The target was the tail completion protein gp17 from an unclassified Sphingobium.

Target sequence: MIDTDFYIALSSAIGALKAYPNIAAKNANAPFVVYQRVSTQRSTTLDGPDGLAVASYRVDIYAKSLLEAQQIAYTACVELVSYKSDSIHYITIINEQDGSDVSGSPDLYRIILDIDASYSWL

Starting minibinder sequence: MSKEMIKKLKSMSFEDLRKALKEFVKENFKDIEDRANKAIDRVDFKQQAIQLFMVFMRMAEMKAAQQ

The predicted pose of the binder on its target:
Amino acid sequence: MIDTDFYIALSSAIGALKAYPNIAAKNANAPFVVYQRVSTQRSTTLDGPDGLAVASYRVDIYAKSLLEAQQIAYTACVELVSYKSDSIHYITIINEQDGSDVSGSPDLYRIILDIDASYSWL
Amino acid sequence: MSKEMIKKLKSMSFEDLRKALKEFVKENFKDIEDRANKAIDRVDFKQQAIQLFMVFMRMAEMKAAQQ
Repeated sequence: MIDTDFYIALSSAIGALKAYPNIAAKNANAPFVVYQRVSTQRSTTLDGPDGLAVASYRVDIYAKSLLEAQQIAYTACVELVSYKSDSIHYITIINEQDGSDVSGSPDLYRIILDIDASYSWL
Repeated sequence: MSKEMIKKLKSMSFEDLRKALKEFVKENFKDIEDRANKAIDRVDFKQQAIQLFMVFMRMAEMKAAQQ
């Protein structure tokens, strides 16, 4: 399951920080990470599927300061860009932005990463 | 990162990119040099090396802004 493999990759990149799928727990203490798969694109050839796919993830890094969120994000990106496993061939950082929610929690800052995991599913 | 810098990185060989990455880390990130060098050694192709360079350059900009 690609979500499990991506969680392993993300966990290795953020160390002891908690990563929540889709929605953080109500009692989550910053810093923490939220991730979700937003799409999956499977490759097909004239002879049928080739067993390759790209899963696109949104990874939100929350912290009590922008600098802390940025440090976590970039340290994680170093590990993710070079990550590989039996199923995940490589990870690509597609986009990075400061996404602090102006209408949400005023004491939290957020960095948003758009990440593609290229993997084998067969 | 400037358009010119990206163009230069794309023109470099994979071997030259890996060497430049290690020099950049040695110059800017002594506190994480071992971890950063392991990441550099793990990349398998040029696009990964360019991405890693972009990440390191962004980290260096942030470090300089703290000073």

All structures and binding effects described here were predicted by computation, and none was measured.

The first mutant combined R42P, Q47S and M59E. Binder Arg42 had formed a salt bridge with target Glu79 and hydrogen bonds with Ser82 and Lys84, while Gln47 grazed target Thr92 and Met59 lay against Tyr74. Predicted binding was far weaker, and no reliable pose emerged. Proline cannot replace arginine's polar contacts and disrupts helices, while glutamate probably made a poor partner for an aromatic ring.

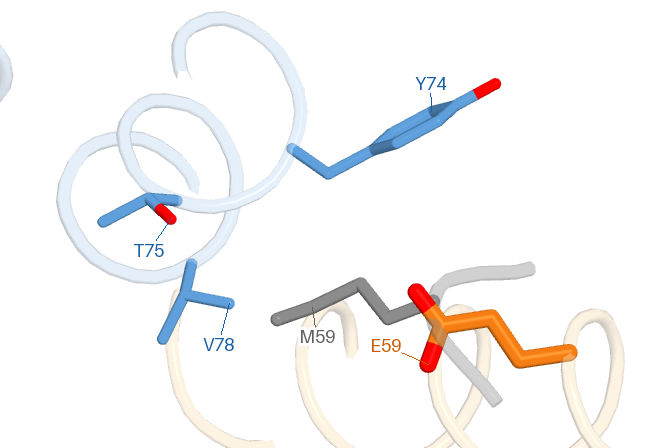
M59E laid onto the earlier pose, with the old side chain gray, the new one orange, and target Tyr74, Thr75 and Val78 blue. Throughout, dashed lines are the polar contacts of just the one model drawn; some don't hold up in repeat predictions, and the text doesn't count them.

D44N, F45M and Q51M altered the binder's loop and fourth helix. Asp44 had paired with target Lys84, Phe45 had rested on Tyr90, and Gln51 had touched Val81 and Thr92 while hydrogen-bonding to the Ile93 backbone. The mutant ranked far lower and could not be placed with confidence. Giving up a charge, a ring and a hydrogen-bonding amide together may explain this.

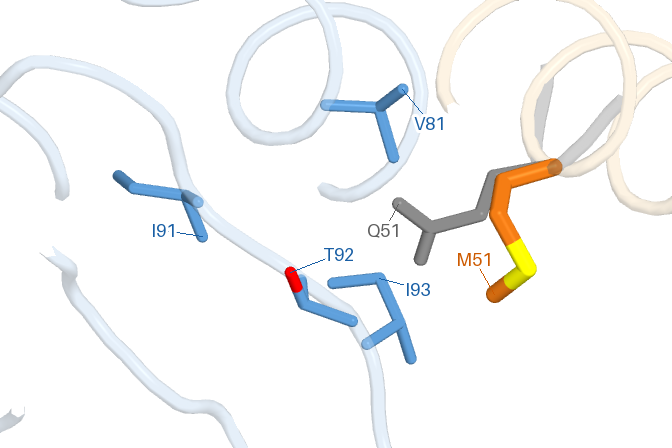
Q51M laid onto the earlier pose, beside target Val81, Thr92 and Ile93.

K7A changed a first-helix residue with no steady target contact, while V55I enlarged a fourth-helix residue lying against target Tyr74 and Cys77. This mutant was predicted to bind more tightly and became the template. Ala7 remained outside the interface and Ile55 kept the same partners. Its extra carbon plausibly filled the hydrophobic site better, although the two substitutions were not separated.

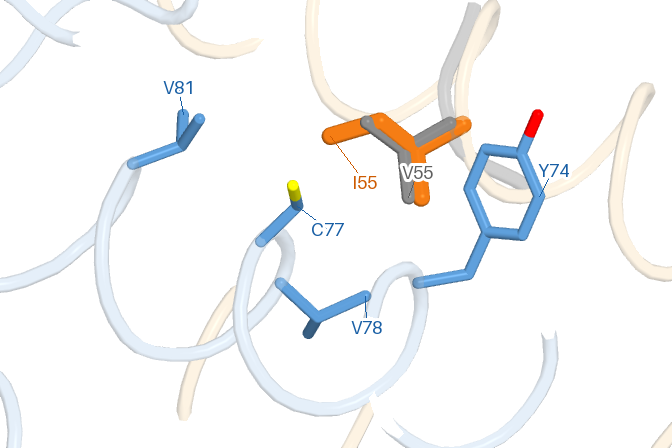
V55I beside target Tyr74, Cys77, Val78 and Val81.

The next mutant carried I32V, R35M and V43I. In the binder's loops, Ile32 had no lasting target contact and Val43 touched target Ser82; Arg35, in the third helix, formed a salt bridge with Glu79. The modelled interface improved, and all three substitutions entered the template. Val32 still made no steady contact, Ile43 stayed on Ser82, and Met35 settled against target Val78. Nonpolar packing may have been worth more than the exposed salt bridge.

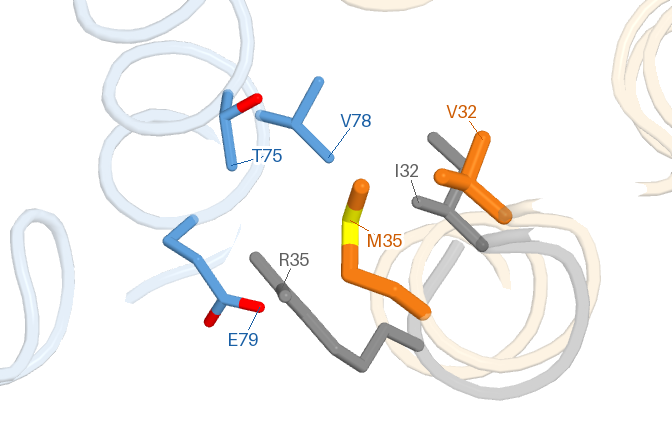
R35M and I32V with target Thr75, Val78 and Glu79.

F45N and I55V replaced the ring on target Tyr90 and shortened the isoleucine, which in this template reached Val81 as well as Tyr74 and Cys77. Predicted binding was much weaker. Asn45 left Tyr90, Val55 fell short of Val81, and binder Arg42 lost its backbone hydrogen bond to Lys84. Reduced hydrophobic coverage at both sites was a likely cause.

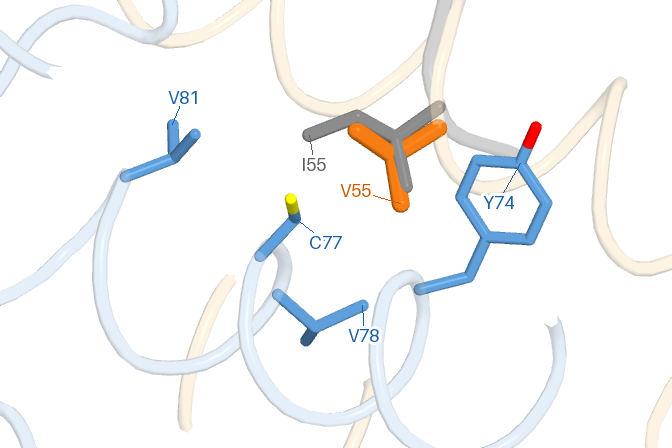
I55V beside target Tyr74, Cys77, Val78 and Val81.

Q51H, I55V and R58L all lay along the binder's fourth helix. Gln51 had bonded to the target's Ile93 backbone, Ile55 had filled the adjacent hydrophobic site, and Arg58 had both leaned on and hydrogen-bonded to Tyr74. The mutant ranked far below the template, with no dependable pose. Leucine cannot supply arginine's hydrogen bond, and histidine may have lacked glutamine's reach.

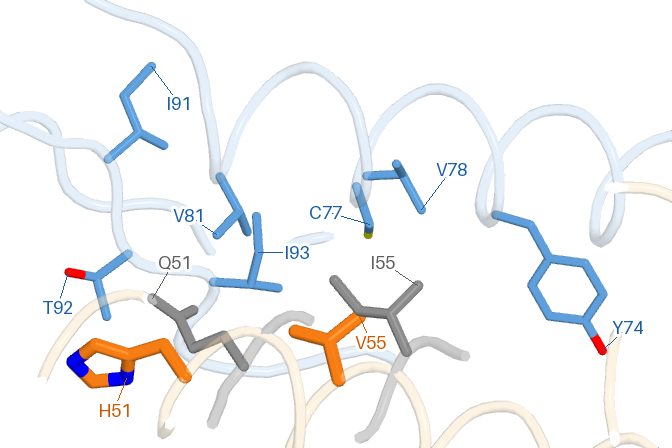
Q51H and I55V near target Tyr74, Cys77, Val81 and Ile93.

I55M and R58H changed two binder residues that shared target Tyr74. The modelled interface deteriorated sharply. His58 preserved both the packing and the hydrogen bond, but Met55 left Tyr74 and lay among Cys77, Val78, Val81 and Ile93, while binder Gln51 lost Thr92. The longer methionine may have crowded its neighbour despite finding new partners.

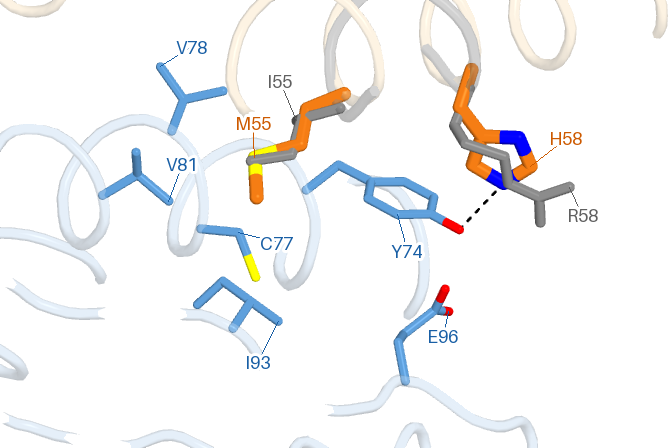
I55M and R58H with target Tyr74, Cys77, Val81 and Ile93.

In the mutant with L52Y and Q66L, the replaced leucine had sat against target Val78 and Val81, and the glutamine, near the binder's end, against Leu67. It was predicted to bind far more weakly and had no credible pose. A bulky, hydroxyl-bearing ring probably fitted poorly against the two valines.

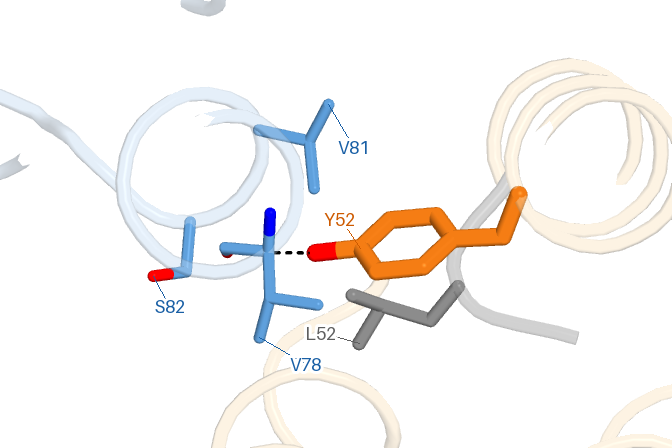
L52Y beside target Val78, Val81 and Ser82.

F45Y, Q51S and R58I altered the binder's contacts with target Tyr90, the Ile93 backbone and Tyr74, respectively. This mutant ranked lower. Tyr45 only brushed Tyr90, Ser51 only grazed Val81, and Ile58 touched Tyr74 without a hydrogen bond. Serine was presumably too short to reach the strand, although a pose survived.

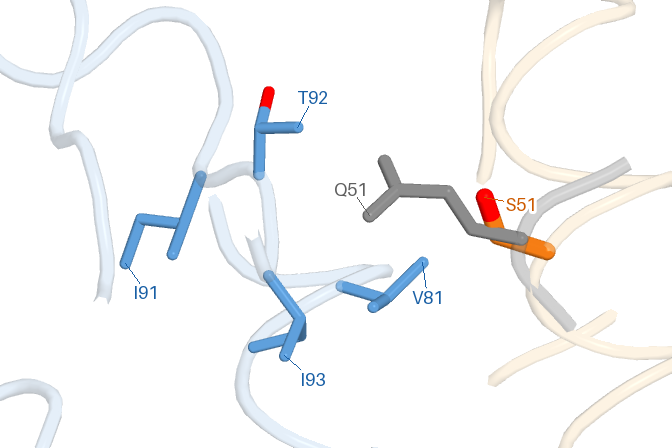
Q51S beside target Val81, Thr92 and Ile93.

F45Y was then paired with I55M, changing the ring on target Tyr90 and the side chain spanning Tyr74, Cys77 and Val81. Predicted binding was far weaker. Tyr45 held Tyr90, but Met55 again abandoned Tyr74. Binder Gln48 gained packing on Val81, whereas Met35 lost Val78 and Arg58 lost its hydrogen bond. The recurrence suggested that methionine at position 55 disturbed the surrounding fit.

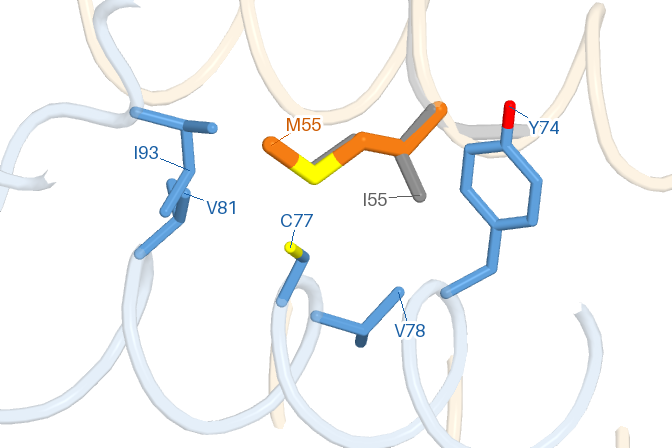
I55M beside target Tyr74, Cys77, Val78, Val81 and Ile93.

I55L, F56I and R58I replaced Ile55 in its hydrophobic site, Phe56 on target Val78 and Arg58 on Tyr74. The modelled interface deteriorated greatly. Leu55 exchanged Val81 for Val78, Ile56 scarcely reached Val78, and Ile58 kept only the packing on Tyr74. All three new residues were hydrophobic, which suggested that shape and hydrogen bonding mattered as well.

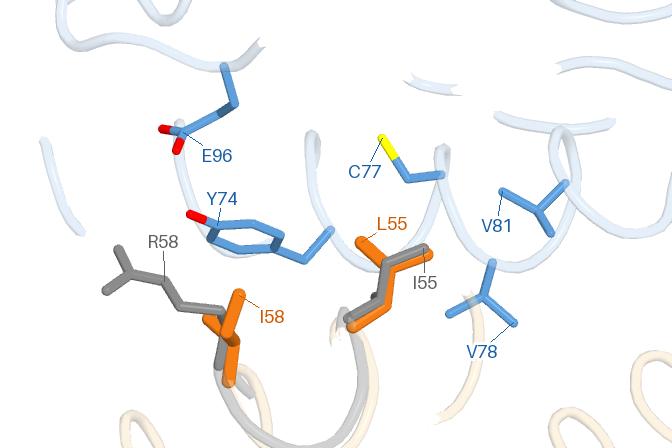
I55L and R58I with target Tyr74, Cys77, Val78 and Val81.

Q51E and L52Y changed adjacent binder residues that both touched target Val81, the first also bonding to the Ile93 backbone. The mutant ranked far lower, and its placement was unresolved. Besides the bulk of tyrosine, it probably suffered from a carboxylate that, unlike an amide, cannot donate a hydrogen bond.

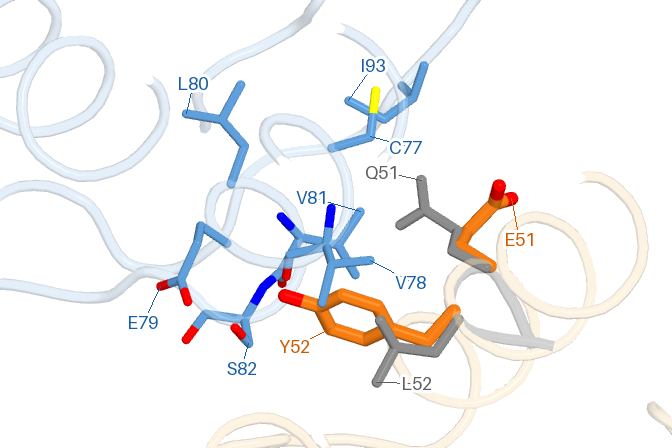
Q51E and L52Y laid onto the earlier pose, near target Val78, Val81 and Ile93.

M35Q, M62L and Q66N affected the margins of the interface, where Met35 touched target Val78, Met62 touched Gln70, Gln71 and Tyr74, and Gln66 touched Leu67. Predicted binding was essentially unchanged, and the template was retained. Gln35 had no steady partner, Leu62 gave up only Gln71, and Asn66 kept Leu67. These positions appeared tolerant, which cautioned against crediting the earlier gain to Met35 packing alone.

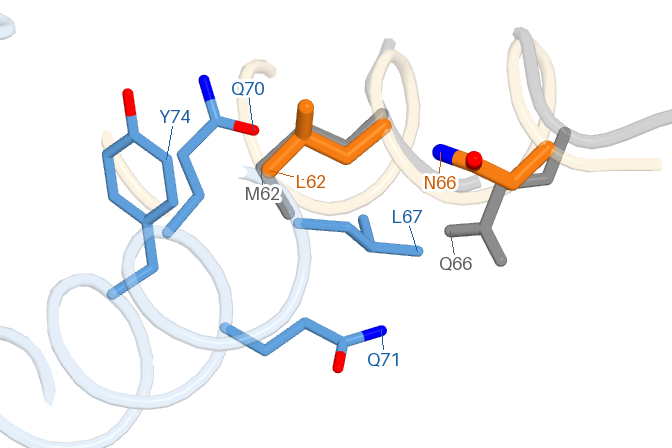
M62L and Q66N with target Leu67, Gln70, Gln71 and Tyr74.

M35S and Q48E replaced the methionine on target Val78 and the glutamine that hydrogen-bonded to the Val81 backbone. The mutant was predicted to bind much more weakly, with no trustworthy pose. Since the Met35 contact had just seemed dispensable, Q48E was the likelier cause: a backbone carbonyl needs a donor, which glutamate lacks.

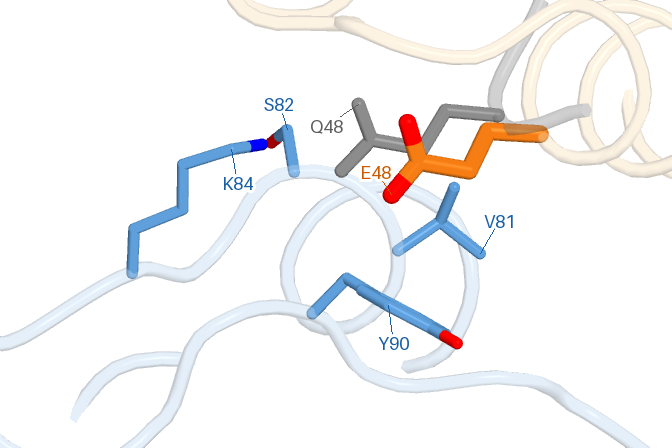
Q48E beside target Val81, Ser82, Lys84 and Tyr90.

F56E and Q66E put acidic residues where the binder had touched target Val78 and Leu67. The mutant ranked far lower. In a shifted pose, Glu56 hydrogen-bonded to Tyr74 and Glu66 touched target Leu66. Binder Phe29 reached Tyr74 and Met35 reached Thr75 and Glu79, but Arg42 and Ile43 no longer packed against Ser82, and the Arg42 bond to Lys84 disappeared. Replacing a hydrophobic ring with a charge may have driven the displacement.

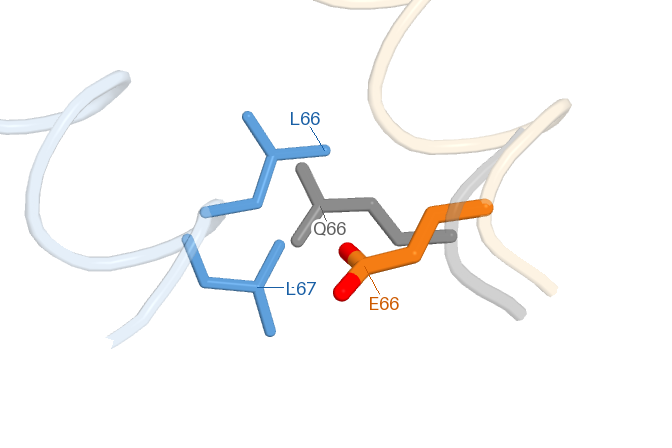
Q66E beside target Leu66 and Leu67, with the old binder laid onto the new pose.

R42I, Q48R and Q51N replaced the binder's polar links to target Glu79 and Ser82, the Val81 backbone and the Ile93 backbone, respectively. Predicted binding was far weaker, and no pose was convincing. Isoleucine has no polar side chain, and although arginine and asparagine can donate hydrogen bonds, they may have been too long and too short for these sites.

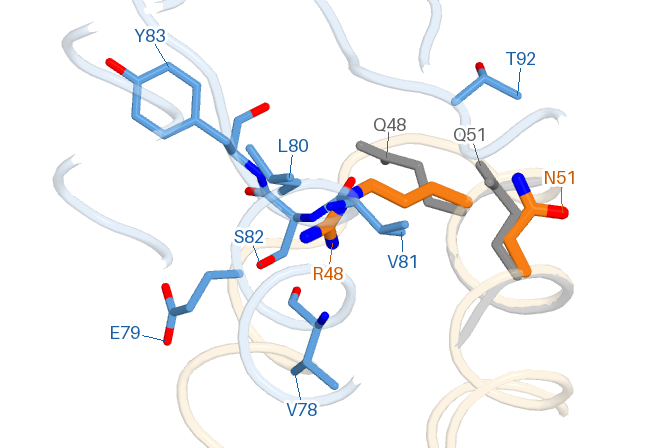
Q51N and Q48R laid onto the earlier pose, near target Val81, Ser82 and Thr92.

D44N neutralized the partner of target Lys84, while I55V trimmed the side chain on Tyr74, Cys77 and Val81. The modelled interface deteriorated. Asn44 hardly touched Lys84, Val55 kept only Cys77, and binder Arg42 lost its bond to Lys84, although Met62 gained Leu67. Both the lost salt bridge and the looser packing probably contributed. The milder decline than with F45N and I55V hinted at the importance of Phe45.

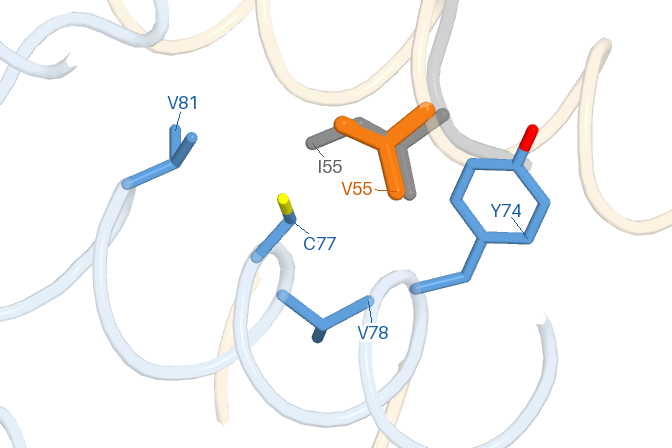
I55V beside target Tyr74, Cys77, Val78 and Val81.

A39I, Q48E and R58K changed a third-helix alanine that grazed target Val78 and Ser82, the glutamine bonded to Val81, and the arginine on Tyr74. The mutant ranked far lower and lacked a reliable pose. This agreed with a need for a donor at position 48, although crowding by Ile39 or the loss of arginine's flat guanidinium group could have contributed.

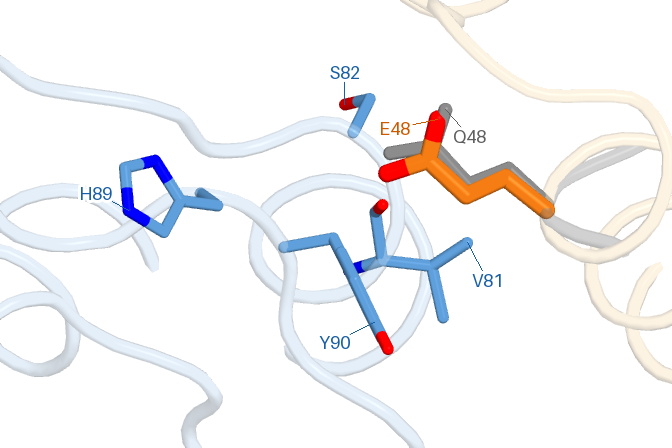
Q48E laid onto the earlier pose, near target Val81, Ser82 and Tyr90.

A39T and L52Y enlarged two binder residues facing target Val78, the alanine only marginally in contact and the leucine also resting on Val81. The mutant was predicted to bind far more weakly, again without a settled pose. Every mutant containing Tyr52 had ended this way, suggesting insufficient room for the ring.

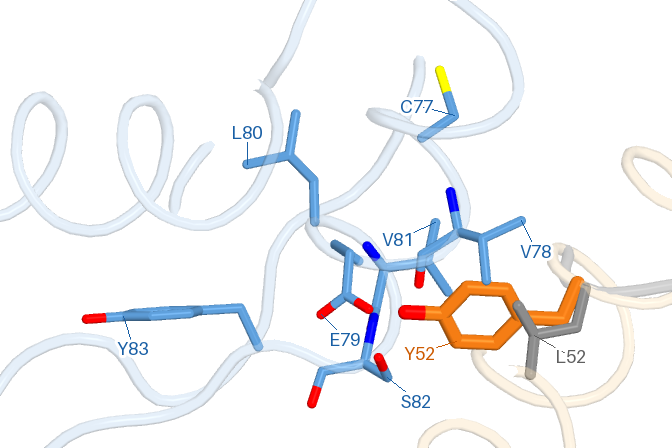
L52Y laid onto the earlier pose, near target Val78, Val81 and Ser82.

The best design was therefore the template carrying K7A, I32V, R35M, V43I and V55I, which ranked above the starting binder and had a confidently predicted interface.

Final sequence: MSKEMIAKLKSMSFEDLRKALKEFVKENFKDVEDMANKAIDRIDFKQQAIQLFMIFMRMAEMKAAQQ

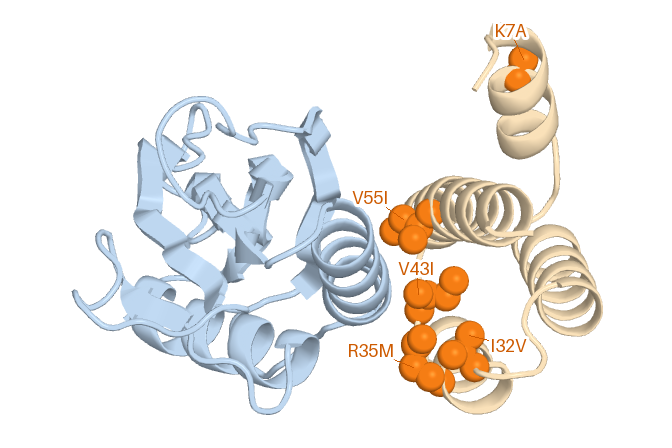
The final complex, with the target pale blue, the binder pale orange, and side chains that differ from the start as orange spheres.

The predictions favored close hydrophobic packing on the target helix bearing Tyr74, Cys77, Val78 and Val81, supplied by binder Leu52, Ile55, Phe56 and Met59. Around this core they favored glutamines at positions 48 and 51 for the target's Val81 and Ile93 backbones, Arg58 for Tyr74, Arg42 for Glu79 and Ser82, Asp44 for Lys84, and Phe45 for Tyr90. Binder positions 35, 62 and 66 tolerated some change. They disfavored tyrosine at position 52, valine, leucine or methionine in place of Ile55, and glutamate at 48, 51, 56 or 59. Because every mutant combined substitutions, these preferences remained inferences, best supported where a pattern recurred.